Mutating a minibinder against a Streptomyces YunG family protein

The starting design was a 67-residue minibinder that laid its second strand along a strand of the target, a YunG family protein from Streptomyces. All structures and binding outcomes here were computed, not measured.

Target sequence: MLAPVTITWNLLDLDRALRASWAADTSSPDYQTEWVPDNPAWGHCDITALIVNDLFGGDLVVGEVHLDGEQHGYHWWNRLPNGVELDLTREQFLRGELVGAARVVERPPGPLPRRWDEYLLLRTRVAARLGELPEPA

Starting design: MRIIDDDMPSADHVEMVFLEFAALDAEPKKFSLRYLKDKNGRPVYDINMSYIKDGEPKKEVVRVYEN

A model of the two together, with the target as the first chain:
């Protein structure tokens, strides 16, 4: 249960905070060598979706990423409690990647076995910009 | 879009954030954002929206300048 706080930020403030917080050290180890400042979202979809889920609840969504007819991994985003989807990292795909075969995934309780250190670091950076965040469910 | 005078982020905050789109007499489905530079090098956000209006799927991009 969070202490009462006044929230004065909007969706663009959230995106600005995330964008300023994404760095090579929070990008997925599978993709870190391709991370550049001009594409800061690269390799951040999974932990960004966890933070959005911390903020708004709902479920995670996962899809298959395809390029030139071959699967090139997975993409994660959010389905908010009202059913609206929110995807703050789709911009990472600059080569015409297609995302399909989407399915809804209930957020597992933490700590998670992968990417947890990167998630905690990103969460700390976002909280420094937006203020106190809710604890993970 | 601002979340003001609420002491806890929750499902209600999500609904308030998207109330602007409900005022379009439309059912919002998906939002994604892209940060880029326009033809003059000025930073912008493109907000990609999918929604249902009059039973038909629609897509729209709204461009918001950072400053």
């Amino acid at each position: 249960m969070l202490a009462p706080v006044t929230i004065t930020w909007n969706l663009l403030d959230l995106d600005r905070a995330l964008r300023a917080s994404w760095a090579a050290d929070t990008s997925s180890p599978d993709y870190q060598t391709e991370w550049v400042p001009d594409n800061p979202a690269w390799g951040h979809c999974d932990i960004t979706a966890l933070i959005v889920n911390d903020l708004f609840g709902g479920d995670l969504v996962v899809g298959e990423v395809h390029l030139d007819g071959e699967q090139h991994g997975y993409h994660w985003w959010n389905r908010l409690p009202n059913g609206v989807e929110l995807d703050l990292t789709r911009e990472q795909f600059l080569r015409g990647e297609l995302v399909g075969a989407a399915r809804v995934v209930e957020r597992p309780p933490g700590p998670l076995p992968r990417r947890w250190d990167e998630y905690l670091l990103l969460r700390t950076r976002v909280a420094a910009r937006l203020g106190e965040l809710p604890e993970p469910a | 879009m601002r979340i003001i005078d609420d002491d806890m982020p929750s499902a209600d905050h999500v609904e308030m954030v998207f109330l602007e789109f409900a005022a379009l007499d439309a059912e919002p489905k998906k939002f994604s954002l892209r940060y880029l530079k326009d033809k003059n090098g000025r930073p912008v956000y493109d907000i990609n929206m999918s929604y249902i209006k009059d039973g038909e799927p629609k897509k729209e991009v709204v461009r918001v300048y950072e400053n």

The binder's Lys29 and Phe31 paired backbone to backbone with the target's strand edge at Glu85 and Asp87. Further along, its Leu33 rested against the target's Leu11, Asp15 and Leu88, while its Tyr45, on the third strand, met a target helix at Leu12, Asp15 and Arg16.

The first mutant, E15Q+Y35A, was predicted to be a large improvement. Glu15, on the binder's helix, had made no lasting contact, whereas Gln15 lay against the target's Asn10 and hydrogen-bonded to the backbone of its Leu11. An amide can donate such a bond, which a charged glutamate cannot. On the second strand, Ala35 kept Tyr35's contact with the target's Arg19 but lost a backbone hydrogen bond to Glu91. The pose shifted, bringing the binder's Ala11, Val14 and Phe18 onto the target's Leu11 and Leu12. Neither swap could be credited alone, and both went forward as the running best.

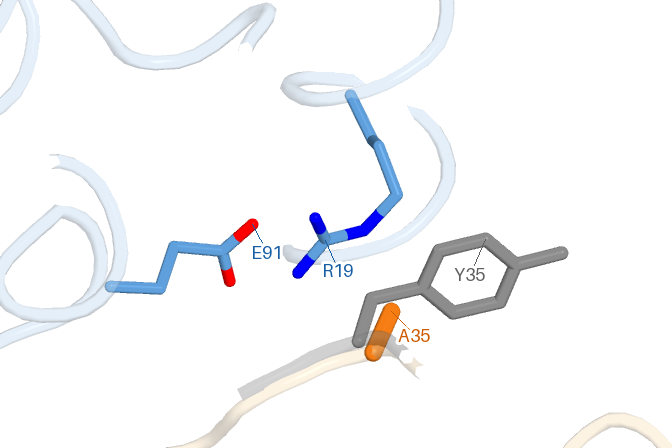
Y35A beside the target's Arg19 and Glu91, with the old side chain gray, the new one orange and target residues blue. Each close-up shows one of several predicted models, with close polar atoms joined by dashes; the description keeps to bonds found in a majority of the models.

With F18D+A22S included, the binder was expected to badly underperform the running best. Its Phe18 had sat among the target's Leu11, Leu80 and Val84, while Ala22 only grazed Asn82 and Val84. The mutant yielded no reliable pose. A charge in that greasy patch was the likelier culprit, though the two helix swaps were not separated.

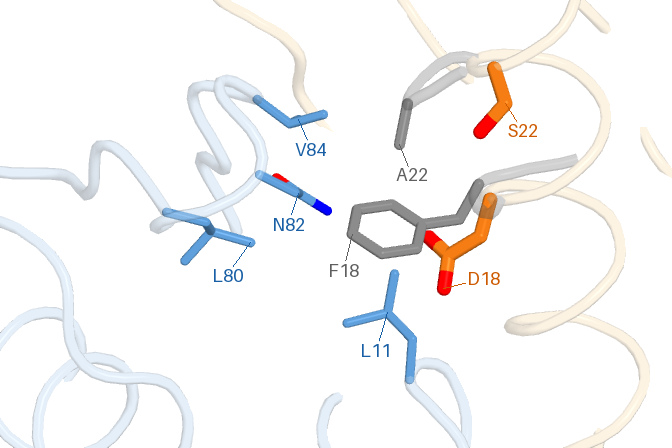
F18D+A22S laid onto the earlier pose, near the target's Leu11, Leu80, Asn82 and Val84.

Between the running best and the F31K mutant, the predicted better binder was the running best, by far. Phe31 had combined strand pairing with side-chain contacts to the target's Leu11 and Leu86. Lysine could not be docked with confidence, probably because its charge was a poor fit between leucines.

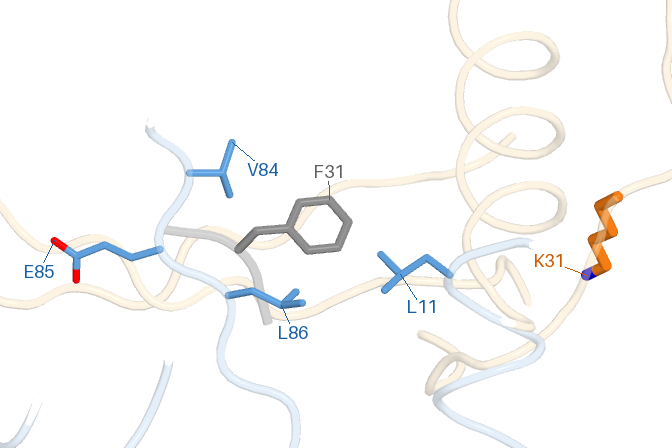
F31K laid onto the earlier pose, near the target's Leu11, Val84, Glu85 and Leu86.

Y45E looked set to make the binder much less potent at binding. Tyr45 had covered the target's Leu12 and hydrogen-bonded to Arg16, and without it no trustworthy pose emerged. Glutamate might in principle pair with arginine, but it presumably could not replace the ring against the leucine.

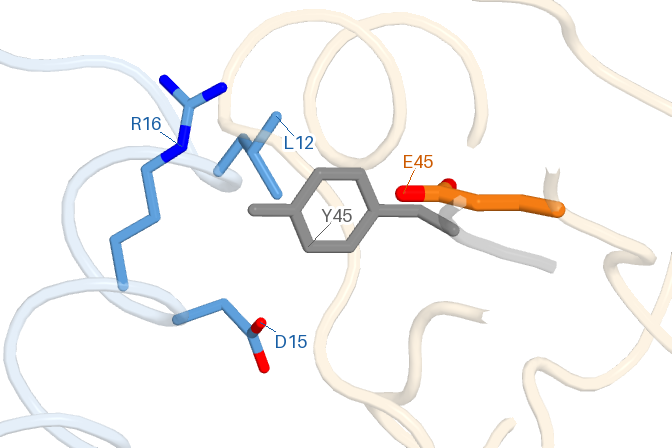
Y45E laid onto the earlier pose, near the target's Leu12, Asp15 and Arg16.

K29H was likely a major setback. Lys29 had held the target's Glu85 through a backbone hydrogen bond, which histidine could also make, yet the mutant's placement was uncertain. The contacts did not explain this.

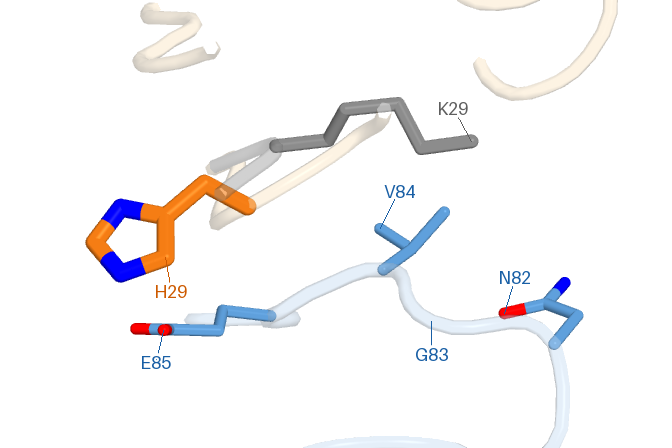
K29H laid onto the earlier pose, near the target's Asn82, Gly83, Val84 and Glu85.

As long as it carried R34Y, the binder was predicted to underperform the running best. Arg34 had leaned on the target's Glu91, while tyrosine met Asp87 and Arg90 instead. The pose moved, the binder's Gln15 lost its hold on Asn10 and Leu11, and its Leu33 now paired with Glu85. That suggested the strand had slipped out of register, pulling the helix off its contacts.

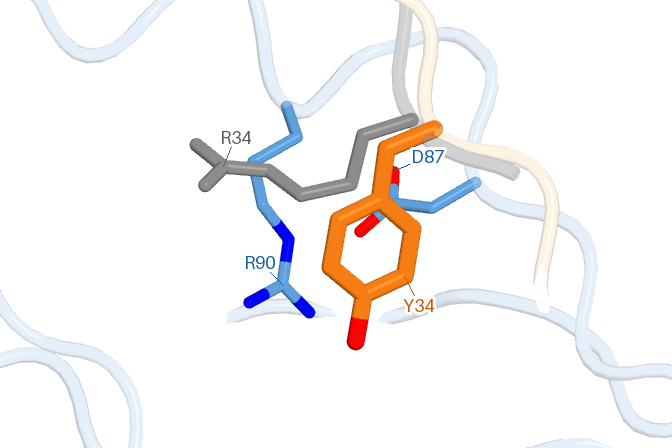
R34Y by the target's Asp87 and Arg90, with the old binder laid onto the new pose.

Of the running best and the E66D mutant, the running best was computed to bind far better. Glu66, in the binder's tail, had formed a salt bridge with the target's Arg16. The shorter aspartate formed it too, so the contacts left the drop unexplained.

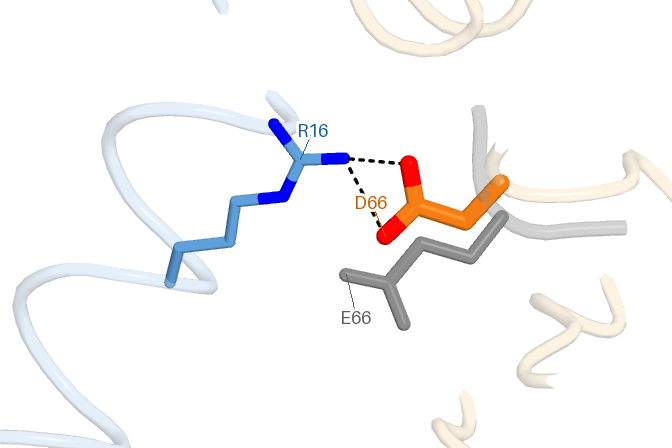
E66D beside the target's Arg16.

L33A+E66L was expected to weaken binding sharply. The binder's Leu33 had lain against the target's Asp15 and Leu88, while Ala33, in a different pose, made backbone bonds to Glu85 and Asp87. Leu66 gave up the Arg16 salt bridge and merely brushed the target's Asp15. Lost bulk, lost charge or both could have been responsible.

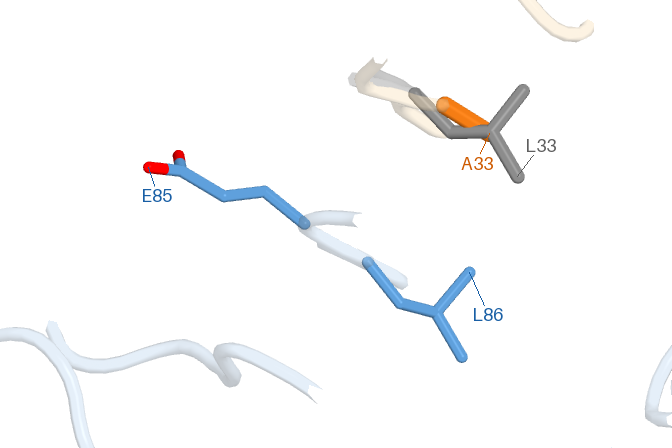
L33A by the target's Glu85 and Leu86, with the old binder laid onto the new pose.

Q15S was probably a large step backward. Serine hardly touched the target's Asn10 and Leu11, and the hydrogen bond to the Leu11 backbone disappeared. It was polar, but apparently too short to span the gap.

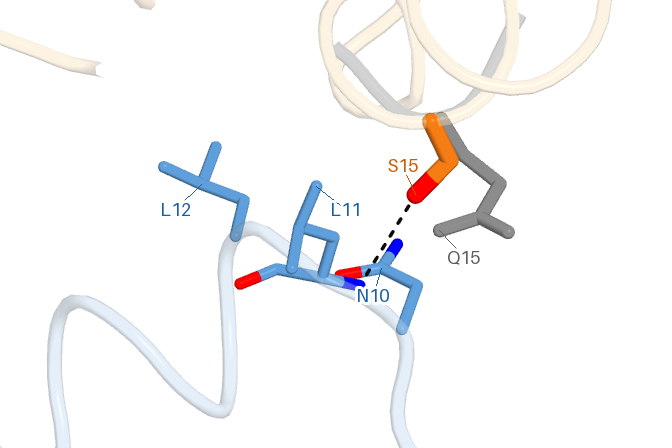
Q15S near the target's Asn10, Leu11 and Leu12.

With A11M+A22N in its helix, the binder was modelled to fall far behind the running best. Its Ala11 had sat on the target's Leu12, with Ala22 just reaching Asn82 and Val84. The mutant docked differently, with Met11 on the target's Leu11 and Asn22 on its Met1. Larger side chains may have crowded the helix out, though neither was tested alone.

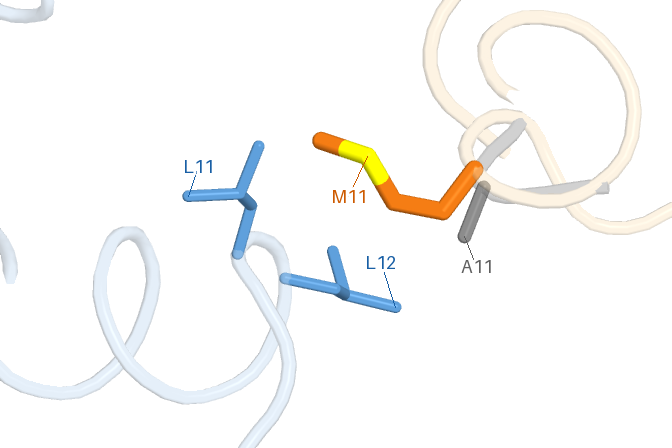
A11M by the target's Leu11 and Leu12, with the old binder laid onto the new pose.

Set against the Q15L mutant, the running best was the much stronger predicted binder. Leucine, whose side chain cannot hydrogen-bond, found no stable contact. The pose shifted, the binder's Val14 and Phe18 lost contacts with target leucines, and its Leu33 again paired with Glu85. Together with the serine result, this suggested that position 15 needed both reach and a polar tip.

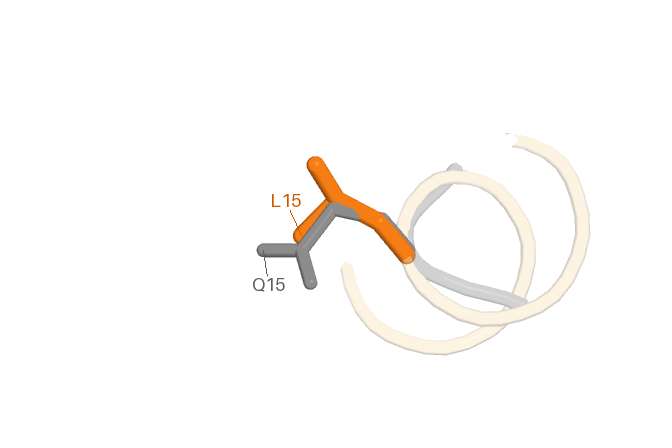
Q15L, with the old binder laid onto the new pose and no target residue close enough to draw.

Q15Y+F21R seemed likely to leave the binder far less potent at binding. It replaced the amide bonded to the target's Leu11 with a bulky ring, and put a charge where the binder's Phe21 had touched Val84. No dependable pose resulted, and either swap could have been the cause.

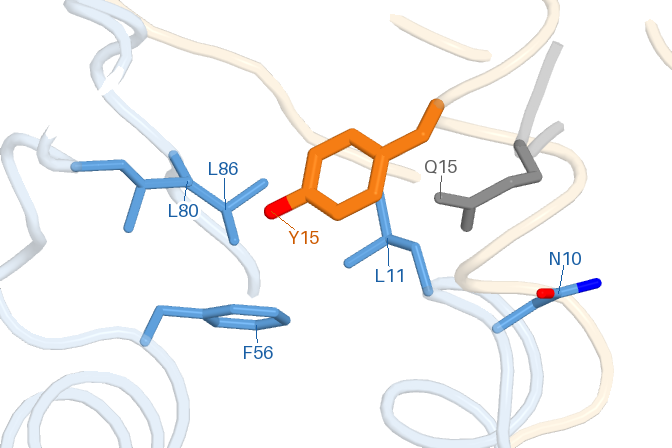
Q15Y laid onto the earlier pose, near the target's Asn10, Leu11, Phe56, Leu80 and Leu86.

F31M was likely an improvement. Methionine kept the backbone bonds to the target's Glu85 and Asp87 and the contact with Leu86, but no longer touched Leu11. The binder's Val14 now reached that leucine, its Gln15 added a hydrogen bond to the backbone of Trp9, and its Ala22 settled on Asn82, although Arg34 left Glu91. A flexible side chain that, unlike lysine, was uncharged may have let the helix seat more snugly. This mutant became the running best.

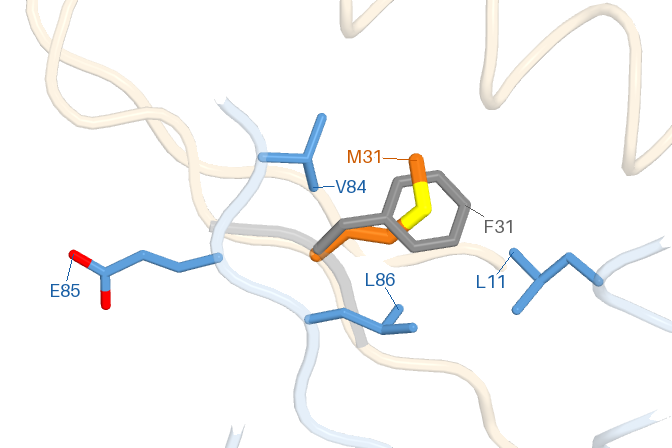
F31M beside the target's Leu11, Val84, Glu85 and Leu86.

Carrying F18L+S32T, the binder was expected to trail the new running best by a wide margin. Phe18 had by now been nestled among the target's Ile7, Leu11, Phe56, Leu80 and Val84, and leucine held none of them steadily. Thr32 touched Glu85 where Ser32 had touched Asp87, the strand appeared to slip, and Gln15 lost its bond to Trp9. Leucine may have been too small for the pocket, but threonine could also have contributed.

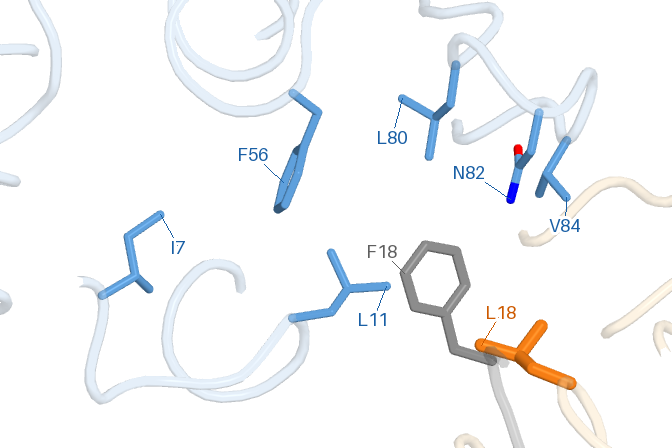
F18L near the target's Ile7, Leu11, Phe56, Leu80, Asn82 and Val84.

Between the running best and the P28I mutant, the prediction strongly favored the running best. Pro28 had only skimmed the target's Glu85, and isoleucine made no persistent contact. Even so, the pose shifted, with Leu33 pairing to Glu85 and the binder's helix losing bonds to Trp9 and Asn10. Proline's rigid backbone may have helped set the strand's register.

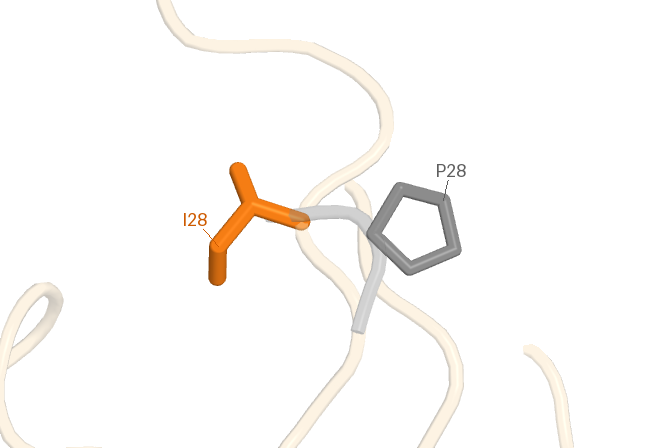
P28I, with the old binder laid onto the new pose and no target residue close enough to draw.

L33Y was predicted to make the binder much less potent at binding. Tyrosine kept the contacts with the target's Asp15 and Leu88 but lost Leu11, as did the binder's Val14. A new hydrogen bond from the binder's Ser10 to Arg16 did not compensate. The larger ring may have disturbed the packing around Leu11.

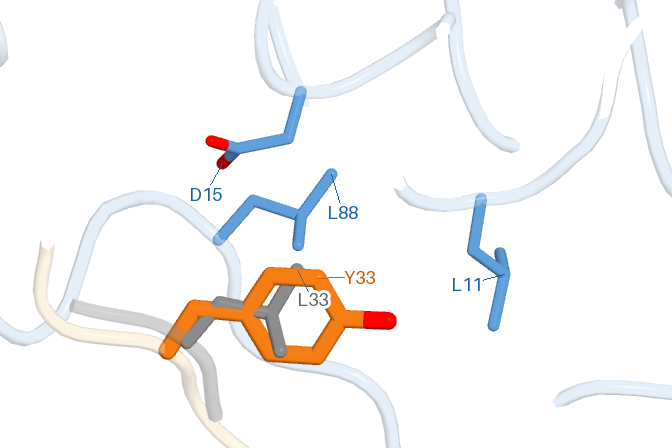
L33Y beside the target's Leu11, Asp15 and Leu88.

A11S+A35K was likely a wash. Like alanine, the binder's Ser11 made a backbone hydrogen bond to the target's Asn10 and touched Leu12. Lys35 stayed on Arg19 and added a backbone bond to Glu91. With the existing contacts at both positions preserved, little seemed to change, and the swaps were not kept.

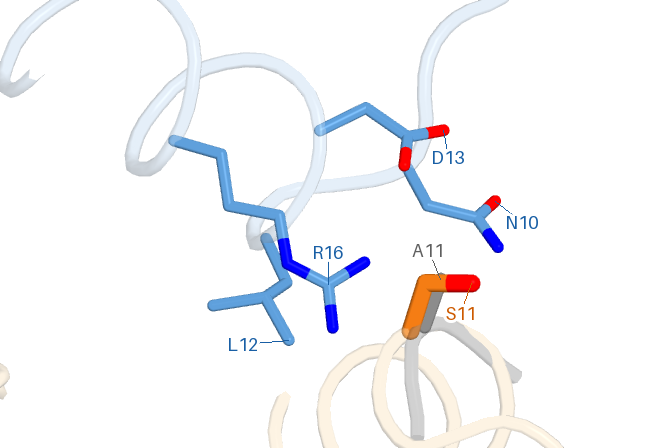
A11S near the target's Asn10, Leu12, Asp13 and Arg16.

With K29Q in place, the binder was computed to fall well short of the running best. Gln29 lost the backbone bond to the target's Glu85, and the binder's Gln15 lost its bond to Trp9. As with histidine, the contacts did not show why this side chain mattered.

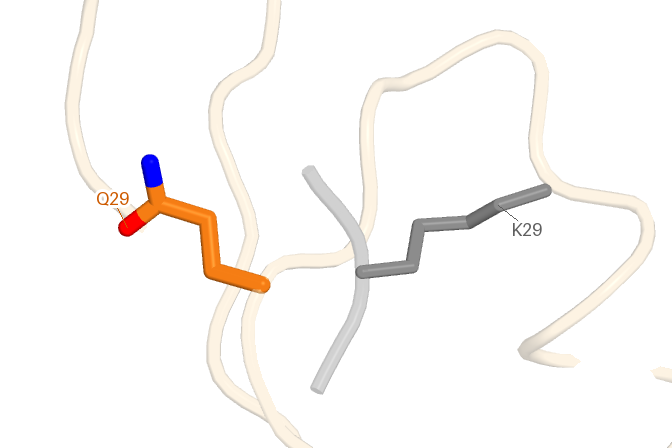
K29Q, with the old binder laid onto the new pose and no target residue close enough to draw.

Of the running best and the S10D mutant, neither was the better predicted binder. The binder's Ser10 had been only just in reach of the target's Leu12 and Arg16, whereas aspartate packed against Leu12 and formed a salt bridge with Arg16. Its Leu33 also gained a backbone bond to Arg19, but Glu66 lost its own bridge to Arg16. The arginine seemed simply to have traded partners, and the swap was left behind.

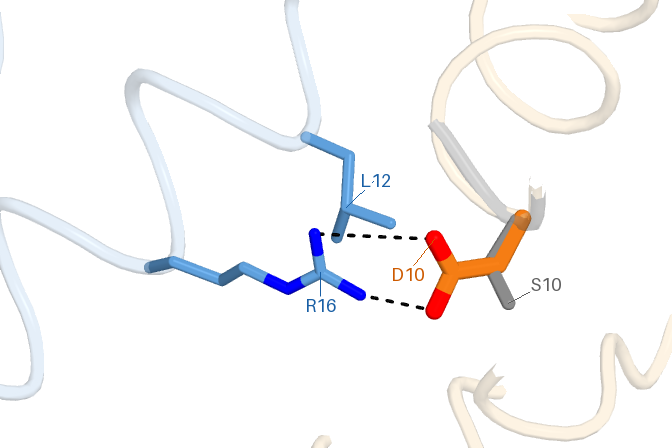
S10D beside the target's Leu12 and Arg16.

The best design overall was therefore E15Q+F31M+Y35A, with a confidently modelled interface and far better predicted binding than the start.

Final design: MRIIDDDMPSADHVQMVFLEFAALDAEPKKMSLRALKDKNGRPVYDINMSYIKDGEPKKEVVRVYEN

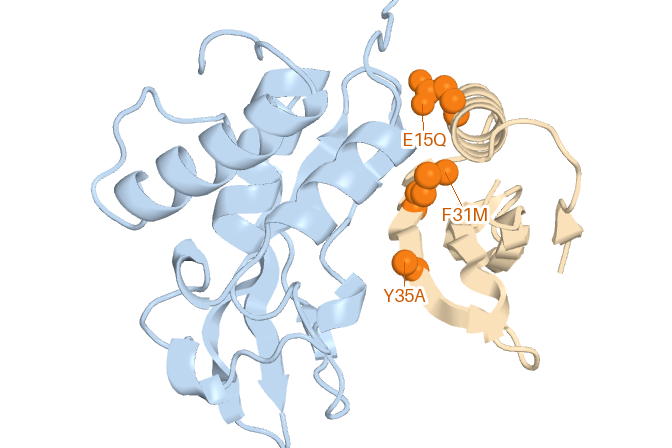
The final complex, with the target pale blue, the binder pale orange and side chains that differ from the start as orange spheres.

The predictions favored a binder that paired its strand with the target's Glu85 and Asp87 while seating its helix on the hydrophobic surface around Leu11. On the strand, that meant flexible, nonpolar methionine at 31 and leucine at 33, with Pro28, Lys29 and Arg34 retained. On the helix, it meant glutamine at 15 to reach the backbone of the target's Trp9 and Leu11, and, judging from paired swaps, phenylalanine at 18 and 21 and small residues at 11 and 22. The target's Leu12 and Arg16 were best met by the binder's Tyr45, with Glu66 supplying a salt bridge, while positions 10 and 35 appeared more forgiving. The predictions disfavored charges on the hydrophobic contacts, a short or greasy residue at 15, tyrosine at 33, and swaps that let the strand slide out of register.